The target is the UPF0102 protein ED352_12635 from Bacteroidales.

Target sequence: MAKHNELGQWGEQIAADLLVTKGYAIVERNWRVGNMELDIVAMKGSRIVFVEVKTRSSDFVDPADAVDRRRMMRMVRAAHSYVRSREIPHEVQFDVIIIVGNPESGATPRVEHIADAFLPPLRTVR

Starting binder sequence: QRRALSPRDMAARILRALARSDGKLSVKDQIQSLLAYLGEDDPEVAELFAEFRRRAPSMDDREMIAFVRANLDRFPPEAQPAVERFLEELERQ

Structure prediction before any mutation:
Amino acid sequence: MAKHNELGQWGEQIAADLLVTKGYAIVERNWRVGNMELDIVAMKGSRIVFVEVKTRSSDFVDPADAVDRRRMMRMVRAAHSYVRSREIPHEVQFDVIIIVGNPESGATPRVEHIADAFLPPLRTVR
Amino acid sequence: QRRALSPRDMAARILRALARSDGKLSVKDQIQSLLAYLGEDDPEVAELFAEFRRRAPSMDDREMIAFVRANLDRFPPEAQPAVERFLEELERQ
Repeated sequence: MAKHNELGQWGEQIAADLLVTKGYAIVERNWRVGNMELDIVAMKGSRIVFVEVKTRSSDFVDPADAVDRRRMMRMVRAAHSYVRSREIPHEVQFDVIIIVGNPESGATPRVEHIADAFLPPLRTVR
Repeated sequence: QRRALSPRDMAARILRALARSDGKLSVKDQIQSLLAYLGEDDPEVAELFAEFRRRAPSMDDREMIAFVRANLDRFPPEAQPAVERFLEELERQ
């Protein structure tokens, strides 16, 4: 039960602020329909961008690639549902933002923004 | 030719998306998203965005809306009607 996690909320705000400075327009935060969730939905130019925010209190700890793939597939399913329900004709992009830090430490968090981090499984973007 | 989004189309798209985000984005967040989106390709809107960010901490929602309305003529002309409608929608929130 991590829905009220202060670390995650802190990381999402950092991500949102960063995205806005890069010209992303945030149009959804914490979008939920049933069991589908999207952290941030944004628009940039002619693209709709789905942004996954990963926040850690310490440097990278990689439990398993299969867990990461399962999260990616859930995000893609949620993105498809969002696009269909809103009849969005734009190209889809997936971004990842990784934040390593702690809101109480006073240290500047490390932030990595991986734009266009992976191709959607449904089609090849040329 | 028809592949690029005009300022009118960009404004219409962002404003439709913002209207459907009821309850999750504050007035401040919605204004920031509009200004960020249009400011990517418009230096005047980018400057307005910088001005907004400096002043927003001392403004309430109505003052933020008034600030954007007072600067409406700095948006691309073809986007101005959509921005005006956006401001009307914000006032209803």

All structures and binding changes here are computed by modelling each variant, and none is measured.

The first mutant changes the binder's R to Q at position 13 and L to Y at position 25. Predicted binding is far weaker. In the starting design, R13 hydrogen-bonds to target H90, and L25 rests against target I26, V27 and R29. The mutant cannot be placed reliably, so its contacts are unknown and either mutation could be responsible.

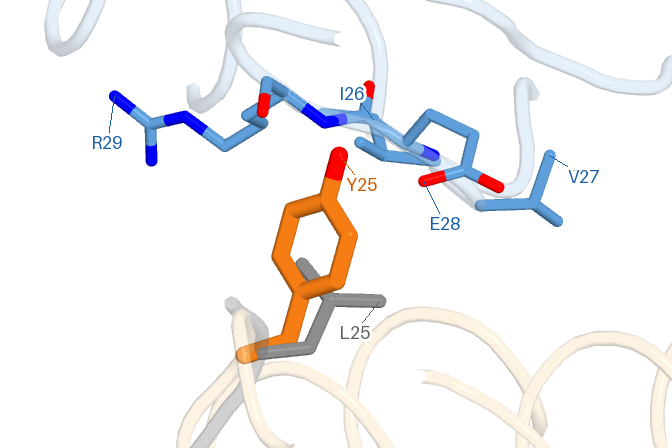
L to Y at position 25, overlaid on the starting pose near target I26, V27, E28 and R29, with the old side chain gray, the new one orange and the target blue. These views use one predicted model apiece and draw its polar contacts as dashes; a bond that most other predictions lack is treated as absent in the text.

Changing Q to S at position 1 and A to I at position 36 is predicted to improve binding greatly. Neither residue at position 1 makes a lasting contact. In helix 2, A36 only grazes target G23 and Y24, whereas I36 lies against V20, G23 and A25. The larger hydrophobic side chain probably fills space beside these small residues, although it is not tested alone. This mutant becomes the parent sequence.

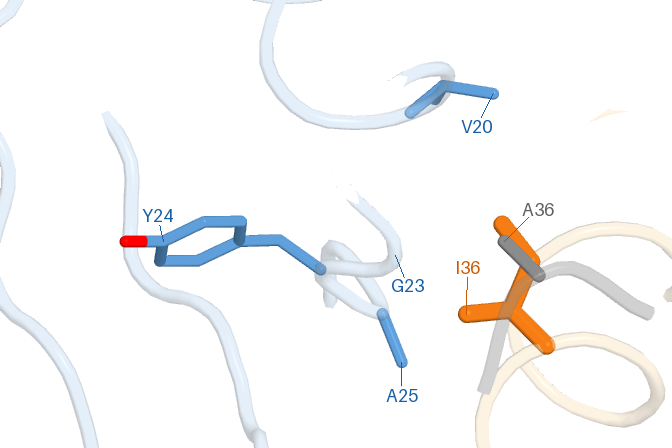
A to I at position 36, with target V20, G23, Y24 and A25.

Next come Q to Y at position 32, Y to R at position 37 and E to T at position 40. The calculation strongly disfavors them and finds no reliable placement. In the parent, Q32 touches target V20, Y37 covers A25, M43, K44 and G45, and both Y37 and E40 hydrogen-bond to the G45 backbone. A charged arginine may suit this partly nonpolar surface poorly.

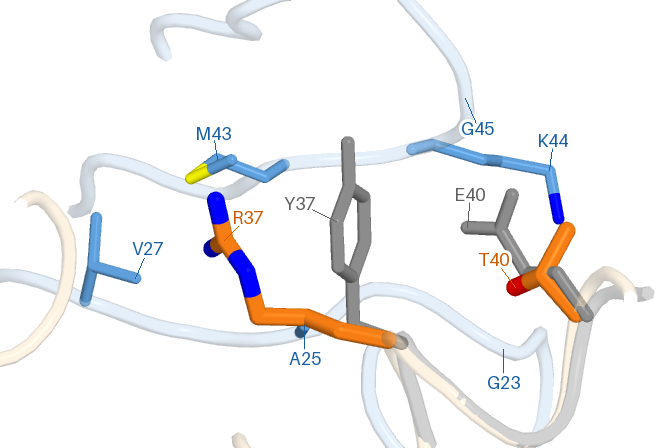
Y to R at position 37 and E to T at position 40, overlaid on the parent's pose near target A25, M43, K44 and G45.

With R to F at position 13, A to L at position 17 and K to R at position 24, computed binding goes up. In helix 1, position 13 trades a hydrogen bond to the target's P89 backbone for contact with M43, I88 and H90. A17 reaches only target V27, while L17 also meets M43, R86 and I88. R24 keeps the lysine's bond to the target's N30 backbone, and binder R16 gains one to the R86 backbone. Burying more nonpolar surface plausibly explains the gain, and all three mutations enter the parent sequence.

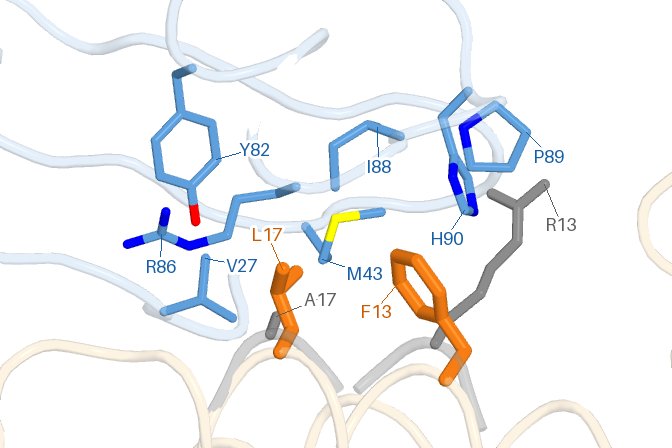
R to F at position 13 and A to L at position 17, with target V27, M43, R86, I88 and H90.

A mutant with L to Y at position 25, Q to I at position 32 and S to I at position 33 comes out far behind in the prediction. Its position on the target is uncertain. Isoleucine cannot offer the hydroxyl with which S33 probably bonds to the target's I26 backbone, and tyrosine may again be too bulky for leucine's place against V27 and R29.

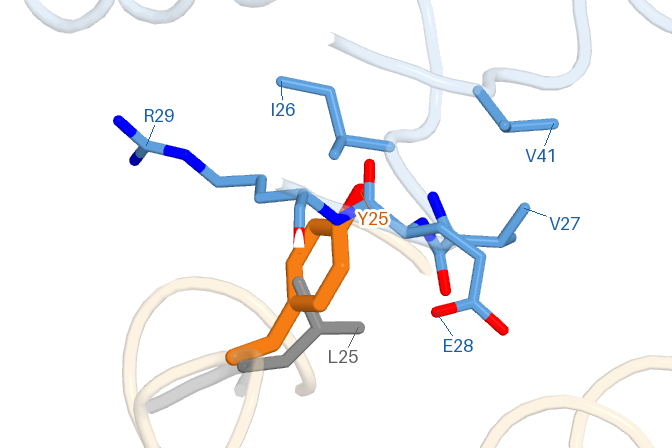
L to Y at position 25, overlaid on the parent's pose near target I26, V27, E28, R29 and V41.

Combining F to W at position 13, L to T at position 17 and L to V at position 18 is predicted to impair binding severely. W13 loses target H90, T17 retains only V27, and V18 hardly reaches V27. Hydrogen bonds from binder R16, R20 and R24 also disappear. The shorter side chains seem to leave the hydrophobic patch underfilled.

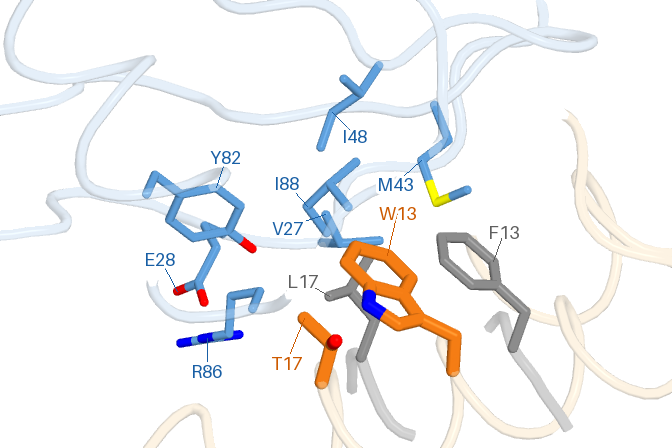
F to W at position 13 and L to T at position 17, with target V27, M43, R86 and I88.

For F to V at position 13, R to Y at position 16 and Y to L at position 37, predicted binding drops sharply. No dependable arrangement emerges. The mutant gives up both aromatic rings that touch target M43, along with the arginine that bonds to the R86 backbone, and any of these losses could matter.

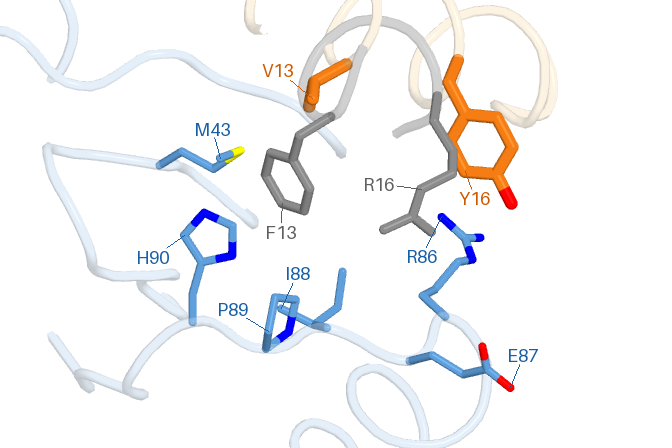
F to V at position 13 and R to Y at position 16, with target M43, R86, I88 and H90.

Introducing L to F at position 18 and R to Y at position 20 leaves predicted binding about the same. F18 meets target V27, as leucine does. Y20 loses a hydrogen bond to the target's S85 backbone but removes a positive charge beside R86, perhaps an even trade. The parent sequence is kept.

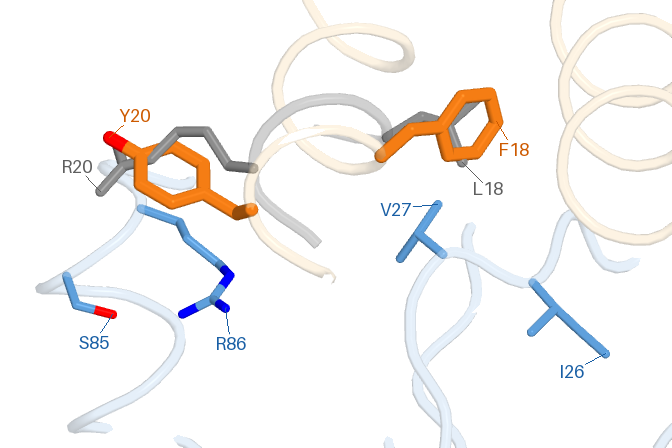
R to Y at position 20 and L to F at position 18, with target I26, V27, S85 and R86.

The next mutant has F to L at position 13, L to A at position 17 and Y to E at position 37. Computed binding goes down steeply, and the model cannot settle on a complex. All three parent residues touch target M43, so shrinking two and charging the third probably strips away much of its nonpolar cover.

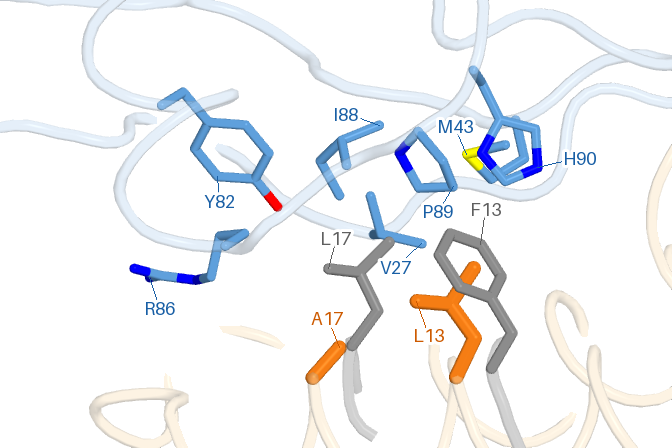
L to A at position 17 and F to L at position 13, overlaid on the parent's pose near target V27, M43, I88 and H90.

Together, L to M at position 17, S to Y at position 21 and Q to W at position 32 are heavily disfavored by the calculation. Methionine is a mild replacement, but the other two mutations add large rings where S21 hydrogen-bonds to target E28 and Q32 skims V20. Crowding is possible, though there is no trustworthy structure to confirm it.

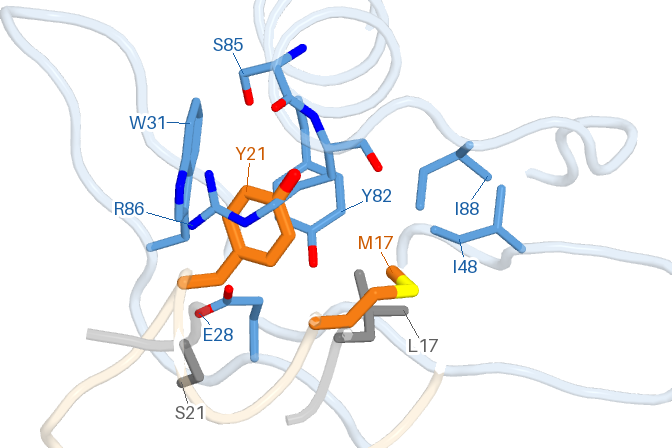
L to M at position 17 and S to Y at position 21, overlaid on the parent's pose near target E28, Y82, R86 and I88.

After R to Q at position 20, E to P at position 40 and D to S at position 60, computed binding is essentially unchanged. Neutral Q20 hydrogen-bonds to target R86 without arginine's charge repulsion. P40 loses the bond to the target's G45 backbone, which therefore looks dispensable, and position 60 stays out of contact. These mutations are not carried forward.

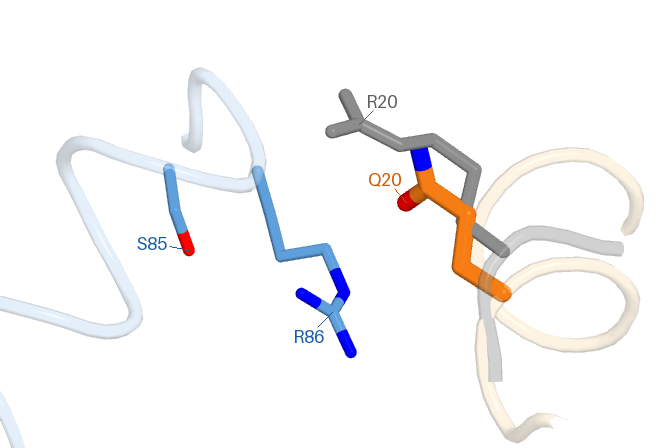
R to Q at position 20, with target S85 and R86.

A mutant carrying A to N at position 4, S to A at position 21 and F to H at position 49 comes out level in the prediction. Positions 4 and 49 have little or no contact before or after. A21 cannot make serine's hydrogen bond to target E28, but binder R24 forms a salt bridge there, possibly compensating. The parent sequence stays.

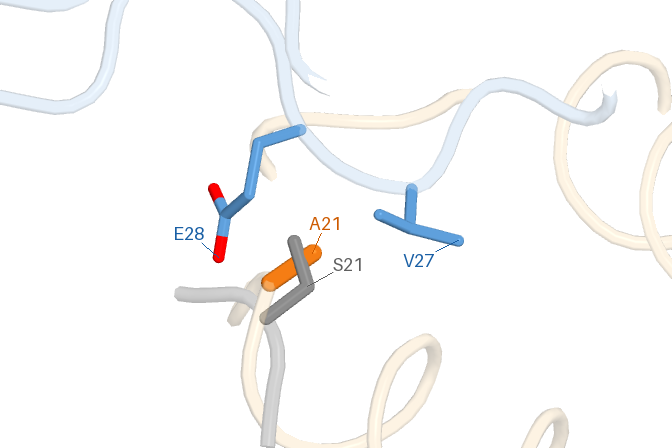
S to A at position 21, with target V27 and E28.

Pairing F to L at position 13 with L to F at position 17 makes predicted binding weaker. F17 reaches further, adding target I48 and Y82, but L13 loses I88 and H90, and binder R16 loses its bond to the R86 backbone. More contact at one position apparently does not repay the losses nearby.

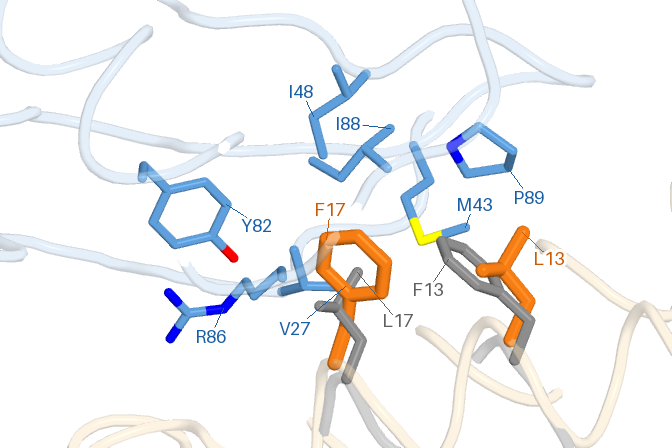
L to F at position 17 and F to L at position 13, with target V27, M43, I48, Y82, R86 and I88.

Changing R to I at position 2, R to Q at position 16 and L to R at position 25 is predicted to impair binding greatly. The mutant has no reliable placement. In the parent, R2 touches target S46 and R16 bonds to the R86 backbone. Arginine at position 25 would bring a positive charge beside target R29, a likely source of repulsion.

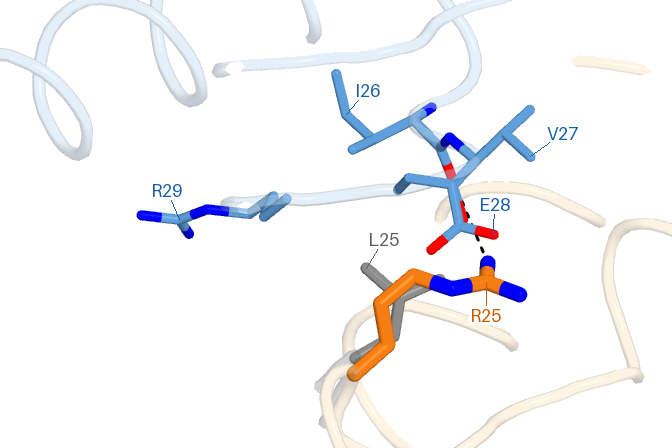
L to R at position 25, with target I26, V27, E28 and R29.

With S to T at position 33 and I to L at position 36, predicted binding holds about steady. T33 keeps a hydroxyl and the bond to the target's I26 backbone, while L36 still covers V20, G23 and A25. Both appear to preserve the useful chemistry, and the parent sequence is retained.

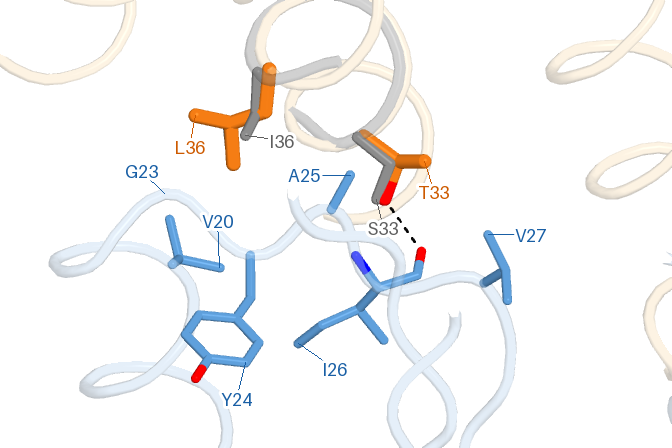
I to L at position 36 and S to T at position 33, with target V20, G23, A25 and I26.

Another mutant combines R to Q at position 16, L to R at position 25 and R to Y at position 53. It falls far behind in the prediction, with no credible complex. R53 only brushes target T21, so suspicion falls on the first two mutations, which also appear in an earlier mutant with much weaker predicted binding.

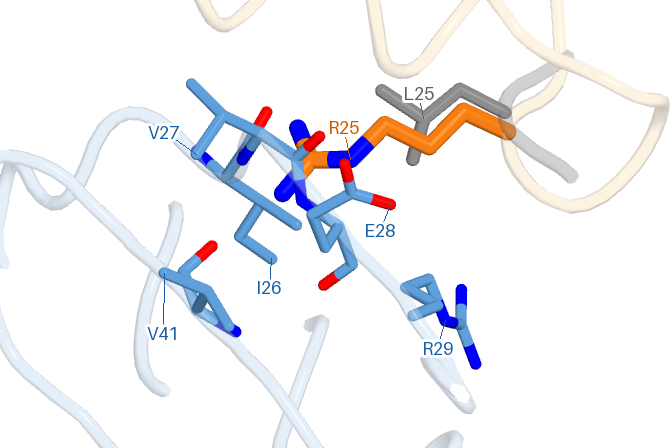
L to R at position 25, overlaid on the parent's pose near target I26, V27, E28, R29 and V41.

With R to L at position 2, I to M at position 36 and Y to S at position 37, computed binding goes down markedly. L2 loses target S46, M36 loses A25, and S37 no longer reaches M43. The hydrogen bonds from binder R16 and E40 also vanish. Helix 2 probably covers its patch less fully without the tyrosine ring.

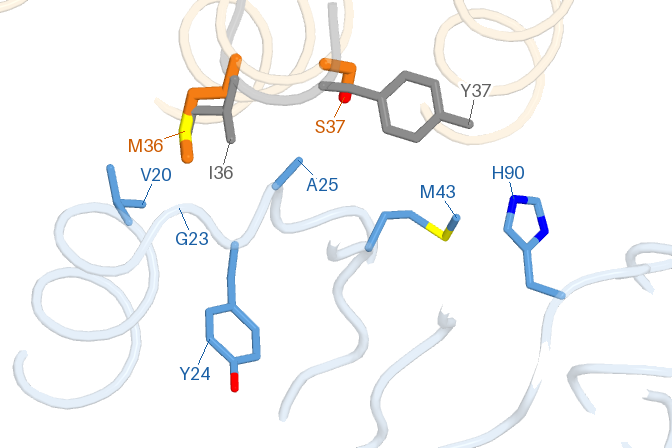
I to M at position 36 and Y to S at position 37, with target V20, G23, Y24, A25 and M43.

The best design is the standing parent sequence, carrying S1, F13, L17, R24 and I36. Its predicted binding is far stronger than that of the starting design, and its interface is modelled with confidence.

Final sequence: SRRALSPRDMAAFILRLLARSDGRLSVKDQIQSLLIYLGEDDPEVAELFAEFRRRAPSMDDREMIAFVRANLDRFPPEAQPAVERFLEELERQ

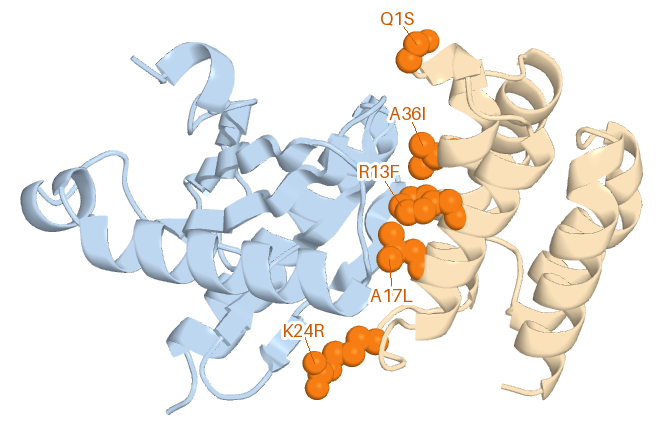
The final complex, with the target pale blue, the binder pale orange and side chains that differ from the start as orange spheres.

The predictions favor hydrophobic cover over two patches of this target. Binder F13 and L17 together cover the one formed by V27, M43 and I88, with Y37 also meeting M43. Isoleucine or leucine at position 36 suits the one around V20, G23 and A25. Beside these, the calculation favors L25 against target V27 and R29, serine or threonine at position 33 for the I26 backbone, and R16 for the R86 backbone. Binder positions 20 and 40 appear more tolerant.

The changes to avoid are small or polar side chains at positions 13 and 17, tyrosine or arginine at position 25, and replacement of R16 or Y37. Each warning is an inference, since these mutations are always tested alongside others.